# Swapping side chains on a minibinder for a Roadblock/LC7 protein

The target is a Roadblock/LC7 domain-containing protein from Nitrososphaerota.

Target sequence: MALKSTTRLKNHEYIVQKACLVKPGLEFLGIINERGKIIESIGTDCLSLSKGNREMFFMKIALRTSMQEDFDDYLGKVTYCLTMRGGKKFISVPAFNGNTIFVITQNDYDHEDLINNILQTLKYLGQFLGEKIPKGGELESEYV

Starting minibinder: DFADFFREYDIRDYSDALRHGDDLVDFIKDRFFPDHDFDDVREMLRSFSLSELAHFFYRFGVGDGDLAREFARGFRDFLR

Computed backbone of the complex, before any changes:
Amino acid sequence: MALKSTTRLKNHEYIVQKACLVKPGLEFLGIINERGKIIESIGTDCLSLSKGNREMFFMKIALRTSMQEDFDDYLGKVTYCLTMRGGKKFISVPAFNGNTIFVITQNDYDHEDLINNILQTLKYLGQFLGEKIPKGGELESEYV
Amino acid sequence: DFADFFREYDIRDYSDALRHGDDLVDFIKDRFFPDHDFDDVREMLRSFSLSELAHFFYRFGVGDGDLAREFARGFRDFLR
């Protein structure tokens, strides 16, 4: 049954699988849903936060993605956000369905190559899904 | 999600919902932070800015941005 591997990869597994080609200095890459829950990830959580503060940290990342969408019709979609703090790079990339791809790297990591790979992956997945997706709508899920 | 809360407590407007503020904290705990107790979740919710809290209510069921902001303002006052 190996001939079906390319037809059924979930979007988040595909993104994480592509990230396995990542250079040293990537500390964390995860997909955070709209509720701030990590759906899929690689790396260890390097945040020195209590369990509650960590959950709120990821919730606030998801909410920031939602808040930024308010201006998409006027300013275009957000491509990515970079926050440099404590010698690290914290990067968020808006994805489908209110998800956020969240990345933590060391400060000297070449984040542009990684981000370009993520954006190309999202563009690829959007071309498979996007022909009938309404402007401004998420995937209407028969998934809901 | 918050529509379920309003239905469960027979709430018809948002000012009446804030009379059930402790029940709302429990609802948020059960649906979003089930591994934390009430006091932990209450403190976690106090860390929201007004904009974050308004978007939280908007995204998860209030559905109207002006109402979500008004509700968030009142709930933030309740949490203090």

Every structure and outcome here is a computational prediction, not a measurement.

## 1. Asp1→Glu

After Asp1→Glu, at the binder's N-terminus, the predicted interface is far less stable than in the starting design, our first reference. Asp1 forms a salt bridge with the target's Arg35, whereas the glutamate candidate cannot be placed on the target with confidence. The swap keeps the charge and adds only a methylene group, so the contacts do not explain a loss this large.

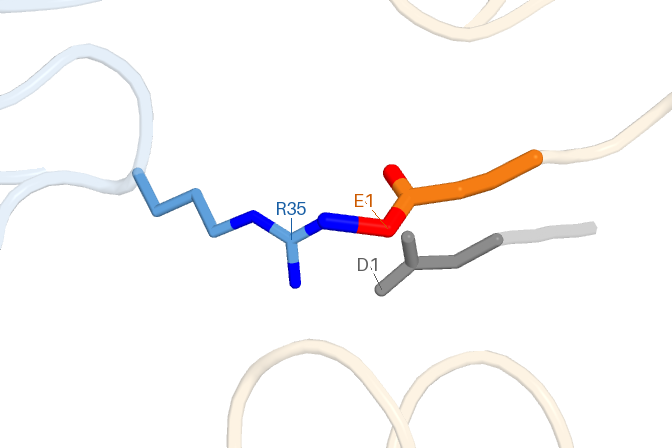
Asp1→Glu, with the old side chain in gray, the new one in orange and the target's Arg35 in blue. The close-ups each come from a single predicted structure, whose polar contacts are dashed; the discussion ignores those that don't recur across predictions.

## 2. Leu45→Ile

For predicted binding, Leu45→Ile in the binder's third helix is neutral, and the reference stays. Leucine only grazes the target's Met56, as does isoleucine. With so little contact, moving the branch point of a hydrophobic side chain probably changes little for the target.

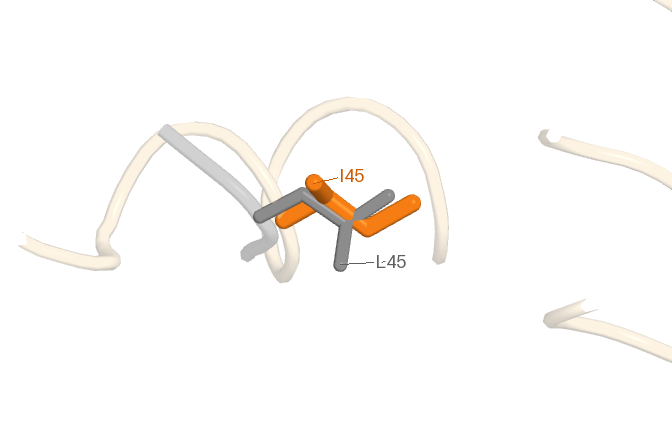
Leu45→Ile, with no target residue near enough to be drawn.

## 3. Glu52→Ser

When Glu52→Ser is introduced in the binder's fourth helix, the modelled complex is far weaker, and the swap is dropped. Glu52 lies against the target's Lys60 and forms a salt bridge with it. With serine, no reliable binding arrangement emerges. A short, uncharged side chain likely gives up both the packing and the electrostatic attraction.

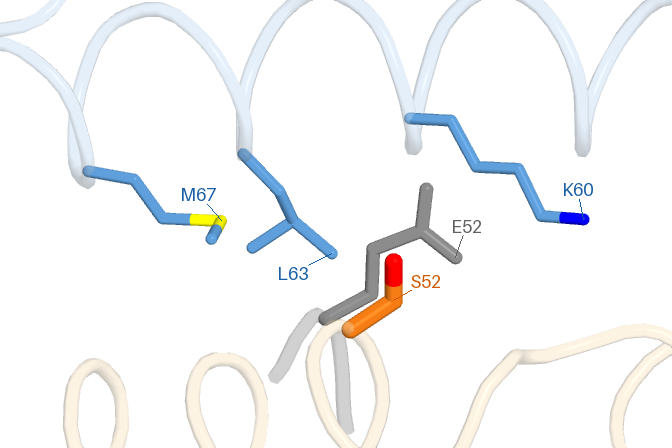
Glu52→Ser beside the target's Lys60, Leu63 and Met67.

## 4. Phe48→Tyr

The interface after Phe48→Tyr, in the loop before the binder's fourth helix, is predicted to be much less stable. Phe48 nestles among the target's Met56, Met59, Lys60 and Leu63, while the tyrosine candidate has no convincing docked position. This patch is largely hydrophobic and may offer the added hydroxyl neither room nor a hydrogen-bond partner. Phenylalanine stays.

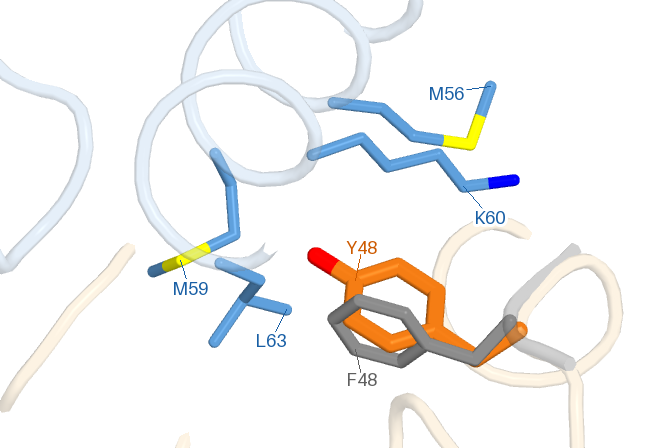
Phe48→Tyr among the target's Met56, Met59, Lys60 and Leu63.

## 5. Glu52→Tyr

Glu52→Tyr is computed to be neutral for binding, so the reference keeps its glutamate. Tyrosine loses the salt bridge to the target's Lys60 but still rests against that residue, and it also reaches Leu63 and Met67. Nearby, binder Ser47 gains a hydrogen bond to target Lys60, and binder Phe48 loses touch with target Met59.

Set beside the serine result, this suggests that broader packing can stand in for the charge pair, provided the side chain is large enough to supply it.

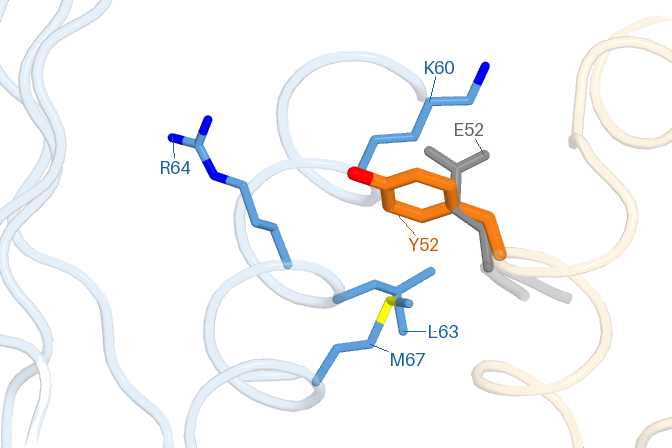
Glu52→Tyr with the target's Lys60, Leu63, Arg64 and Met67.

## 6. His36→Phe

With His36→Phe, in the loop after the binder's second helix, the predicted complex is far tighter. Histidine sits against the target's Lys51 and Glu55 and hydrogen-bonds to the latter. Phenylalanine gives up that bond, keeps both packing contacts and adds the target's Gly52. Binder Met44 also comes to rest against target Glu55.

Glycine has no side chain, so it leaves an open spot on a helix. A larger, nonpolar ring may cover that spot and the neighboring side-chain carbons well enough to outweigh a hydrogen bond. This candidate becomes the reference.

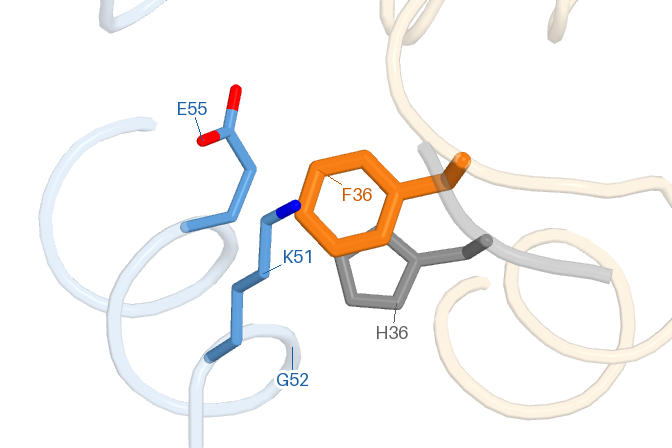
His36→Phe next to the target's Lys51, Gly52 and Glu55.

## 7. Tyr14→Ala and Arg59→Lys

After Tyr14→Ala in the binder's second helix and Arg59→Lys in its fourth, the modelled interface is more stable. Position 14 has no lasting contact with the target in either form. Arg59, which bonded to the target's Ser66 and Glu69 in the starting design, only brushes Ser66 in the current reference. Lysine lies against the target's Ser66 and Glu34 and forms a salt bridge with Glu34.

The new charge pair is a plausible source of the gain, but neither swap is tested alone. Both carry forward into the new reference.

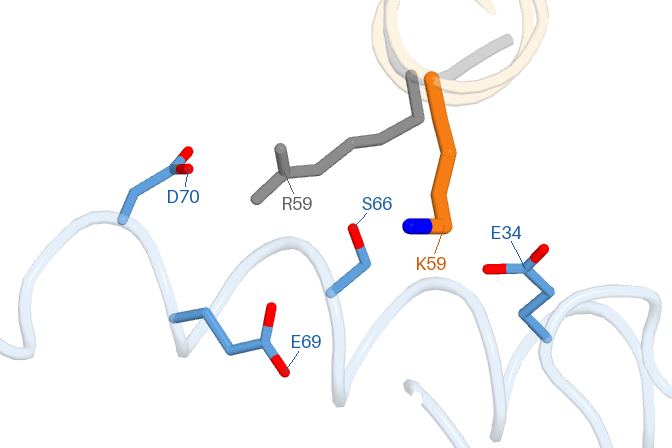
Arg59→Lys with the target's Glu34, Ser66, Glu69 and Asp70.

## 8. Phe60→Asn

For predicted binding, Phe60→Asn in the binder's fourth helix is strongly detrimental. Phe60 leans on the target's Glu34 and Arg35, and with asparagine the binder's placement becomes uncertain. Charged residues have hydrocarbon stems that a ring can cover, and a small polar amide is probably a poor substitute. The reference is unchanged.

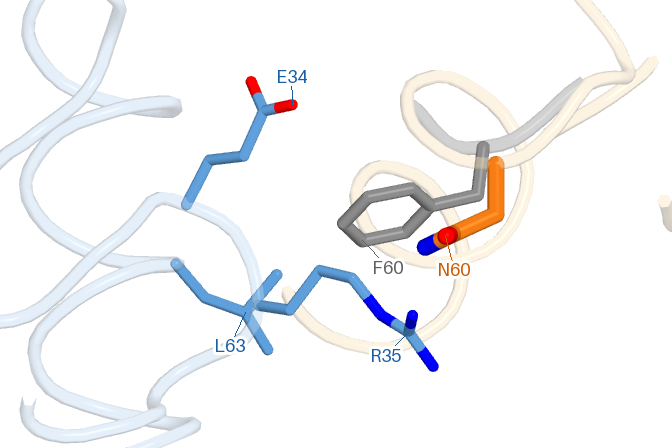
Phe60→Asn near the target's Glu34, Arg35 and Leu63.

## 9. Met44→Tyr

When Met44→Tyr enters the binder's third helix, the complex is expected to be much weaker. Methionine fits against the target's Gly52, Glu55 and Met56, while the tyrosine candidate yields no trustworthy bound structure. A flexible, unbranched chain may settle close to the target's helix where a rigid ring cannot. Methionine is retained.

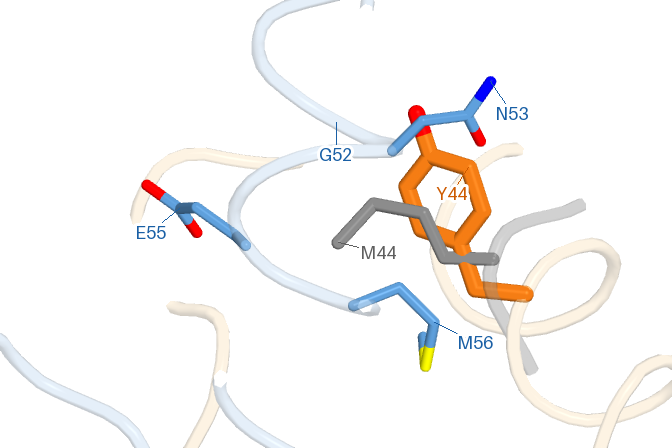
Met44→Tyr facing the target's Gly52, Asn53, Glu55 and Met56.

## 10. His55→Arg

The computed interface is more stable after His55→Arg in the binder's fourth helix. Histidine touches the target's Ser66 and Met67 and hydrogen-bonds to Ser66. Arginine preserves all of this, while adding packing against the target's Leu63 and a salt bridge with its Asp70.

Length and charge seem to work together here, with the stem running along hydrophobic residues and the positive tip reaching an acid. This candidate takes over as the reference.

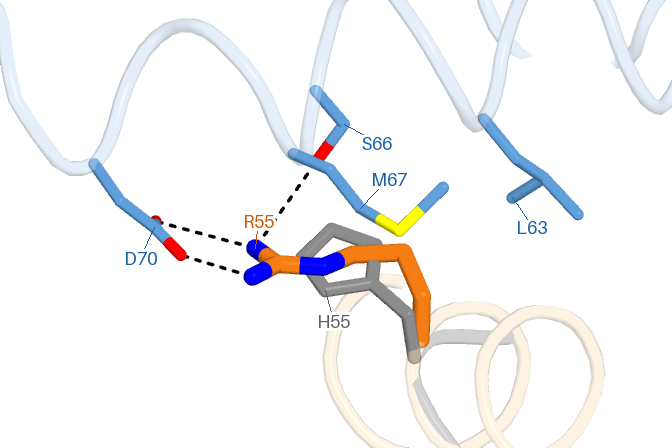
His55→Arg alongside the target's Leu63, Ser66, Met67 and Asp70.

## 11. Phe36→Val and Arg55→His

Together, Phe36→Val and Arg55→His are highly detrimental to predicted binding, and neither is kept. Valine touches the target's Gly52 but no longer reaches Lys51 or Glu55. Histidine gives up the packing against target Leu63 and the salt bridge to target Asp70. Elsewhere, binder Phe33, Met44 and Phe48 lose contact with target Met56, Glu55 and Met59, respectively, although binder Phe32 picks up Met59.

Returning to histidine undoes the previous gain, so it likely explains part of the drop. Valine's short reach may account for the rest.

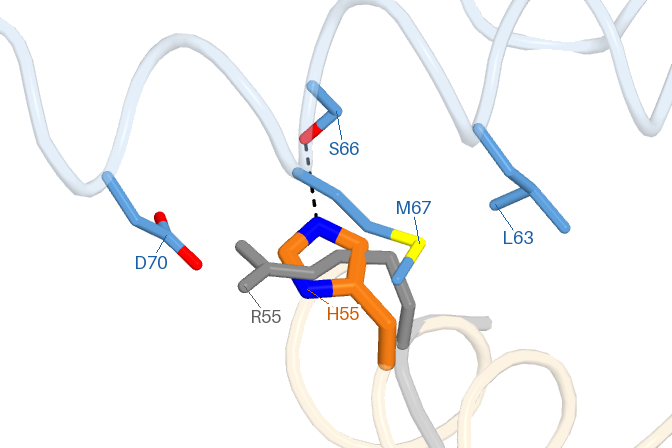
Arg55→His with the target's Leu63, Ser66, Met67 and Asp70.

## 12. Phe48→Leu and Ser51→Pro

With Phe48→Leu in the binder's loop and Ser51→Pro in the adjoining fourth helix, the modelled complex is about as tight as before. Leucine holds on to the target's Met56 and Lys60 but not Met59 or Leu63. Position 51 only skims the target's Met67, whether as serine or proline.

Position 48 thus appears to accept a smaller hydrophobic residue more readily than tyrosine, although the two swaps could be offsetting each other. The reference stands.

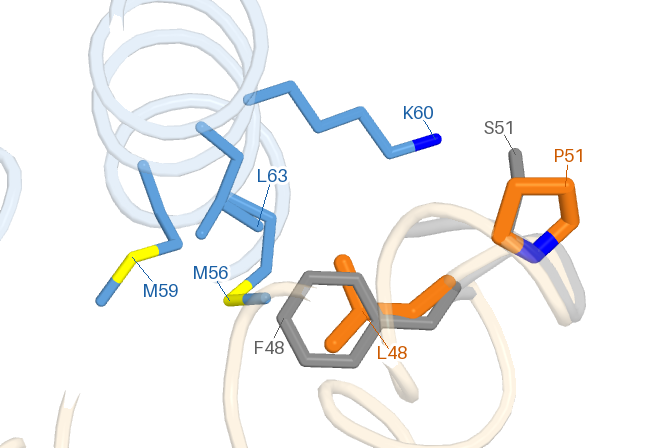
Phe48→Leu and Ser51→Pro with the target's Met56, Met59, Lys60 and Leu63.

## 13. Arg31→Asn

After Arg31→Asn in the binder's second helix, the interface is predicted to be about as stable as before, and the swap is not adopted. Both residues make a backbone hydrogen bond with the target's Arg35, which may be why the side chain matters little. Binder Asp1 loses its salt bridge to that same arginine at no evident net cost, suggesting that this charge pair is dispensable here.

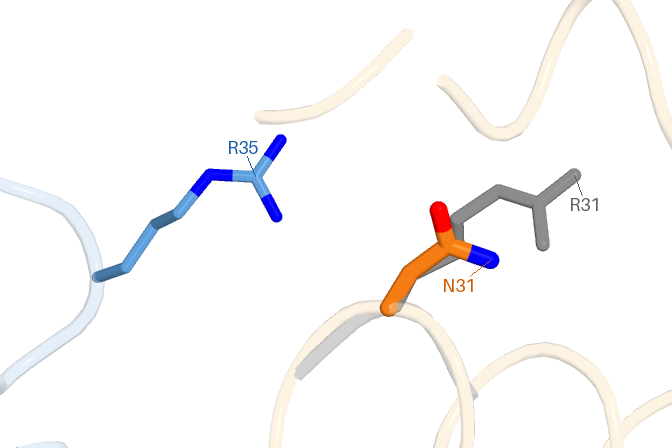
Arg31→Asn beside the target's Arg35.

## 14. Arg31→Trp and Phe48→Tyr

For computed binding, pairing Arg31→Trp with Phe48→Tyr is very detrimental. Tryptophan loses the backbone hydrogen bond and hardly meets the target's Arg35. Tyrosine keeps the target's Met56, Met59 and Lys60 but loses Leu63. Binder Ser47 gains contact with target Met56, yet binder Phe33 leaves both of those methionines and the Asp1 salt bridge breaks.

Tyrosine at 48 was already damaging alone in the starting design, so this result cannot tell us whether tryptophan adds harm. Both swaps are discarded.

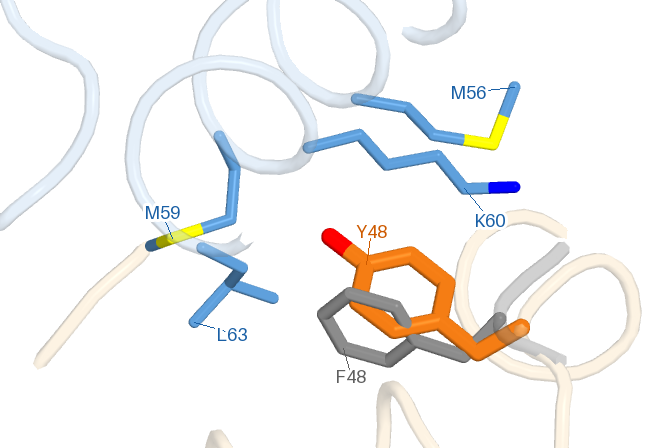
Phe48→Tyr shown with the target's Met56, Met59, Lys60 and Leu63.

## 15. Glu52→Lys and Arg55→Leu

When Glu52→Lys and Arg55→Leu are introduced, the predicted complex is far weaker, with no dependable binding geometry. In the reference, these binder positions form salt bridges with the target's Lys60 and Asp70, respectively. The new lysine would face a like charge, and leucine cannot pair with an acid. Either change could be responsible, and neither carries forward.

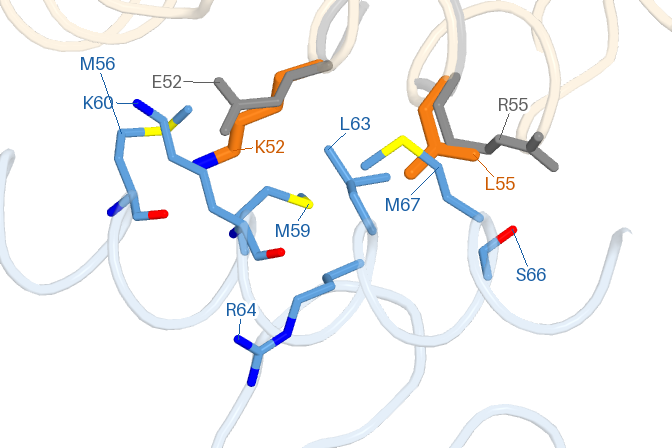
Glu52→Lys and Arg55→Leu, laid onto the reference's pose, with target residues including Lys60, Leu63, Ser66 and Met67.

## 16. Phe32→Gln and Phe36→Gln

The modelled interface is much less stable after Phe32→Gln in the binder's second helix and Phe36→Gln in the following loop. Gln32 trades packing against the target's Arg35 for a hydrogen bond to its backbone, keeps a backbone hydrogen bond with target Lys37 and touches target Met59. Gln36 retains only the target's Gly52, losing Lys51 and Glu55. Binder Asp1 and Arg31 also lose their bonds to Arg35, and binder Met44 parts from Glu55.

The new contacts apparently cannot replace the aromatic packing, though each swap's share is unknown. Both rings stay.

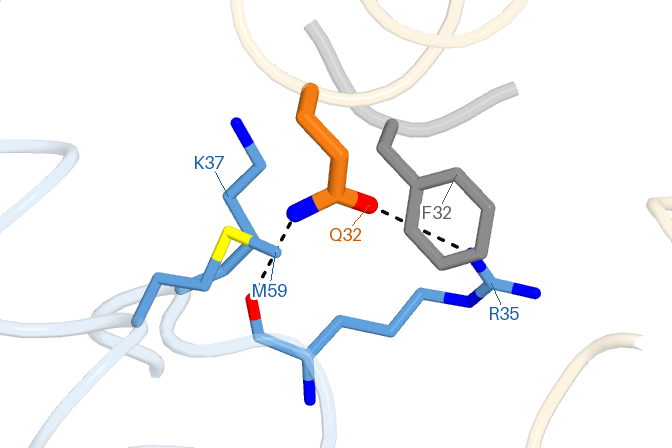
Phe32→Gln near the target's Arg35, Lys37 and Met59.

## 17. Phe33→Arg and Phe60→Glu

Phe33→Arg and Phe60→Glu are together predicted to be severely detrimental to binding, leaving the binder without a well-defined position. In the reference, loop residue Phe33 covers the target's Glu55, Met56 and Met59, while Phe60 covers its Glu34 and Arg35. Burying a charge against methionines is probably costly, as is placing an acid beside Glu34, but the effects cannot be separated. The candidate is set aside.

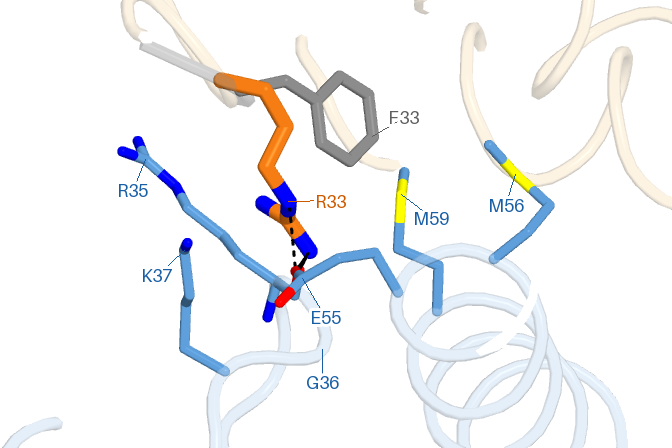
Phe33→Arg with target residues including Arg35, Glu55, Met56 and Met59.

## 18. Leu18→Lys and Asp77→Ala

With Leu18→Lys in the binder's second helix and Asp77→Ala in its fifth, the computed complex is weaker, and the reference holds. Neither position makes persistent contact with the target before or after, so the contacts offer no explanation. An effect on the binder's own fold is possible.

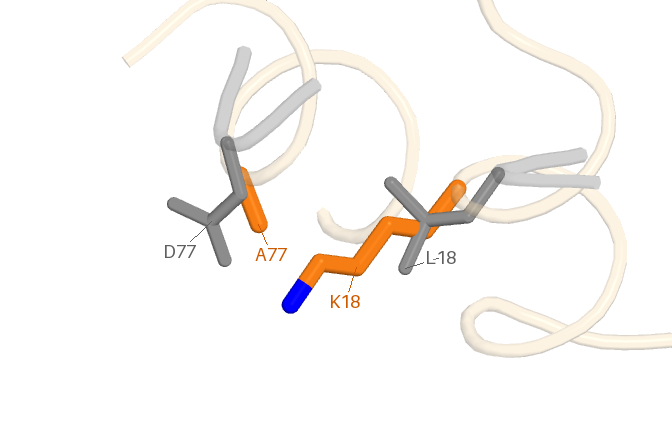
Leu18→Lys and Asp77→Ala, with no target residue close enough to appear.

## The final design and what this target wants

The best design overall is candidate 10, which carries Tyr14→Ala, His36→Phe, His55→Arg and Arg59→Lys. Its interface is modelled with confidence, and its predicted binding is far better than that of the starting design.

Final sequence: DFADFFREYDIRDASDALRHGDDLVDFIKDRFFPDFDFDDVREMLRSFSLSELARFFYKFGVGDGDLAREFARGFRDFLR

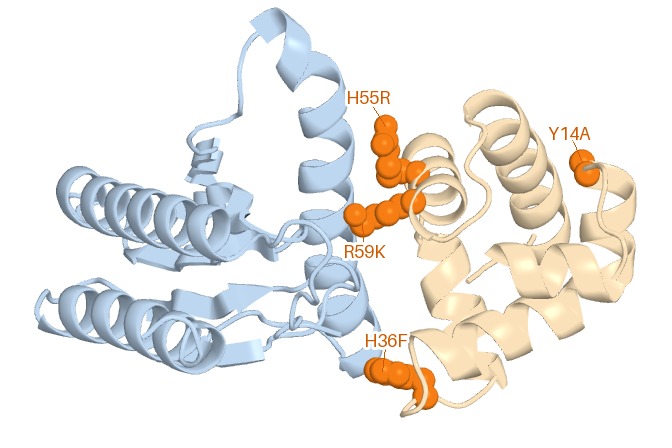
The whole final complex, with the target in pale blue, the binder in pale orange and the side chains that differ from the start as orange spheres.

The predictions favor a hydrophobic center, with binder Phe33, Met44, Phe48 and Phe56 covering the target's Met56, Met59 and Leu63. Position 44 prefers flexible methionine to tyrosine, and position 48 suits phenylalanine or possibly leucine. Beside this center, the favored design lays Phe36 over the target's Lys51, Gly52 and Glu55, and sets Phe32 and Phe60 against the target loop bearing Glu34 and Arg35.

Along the binder's fourth helix, the predictions favor long side chains that pack as well as pair charges: Arg55 with target Asp70, Glu52 with target Lys60 and, less certainly, Lys59 with target Glu34. Tyrosine serves about as well as glutamate at 52.

The predictions argue against tyrosine at binder positions 44 and 48, small polar residues at 52 and 60 and, for unclear reasons, glutamate at position 1. The paired swaps also suggest avoiding polar or charged replacements for the interface phenylalanines.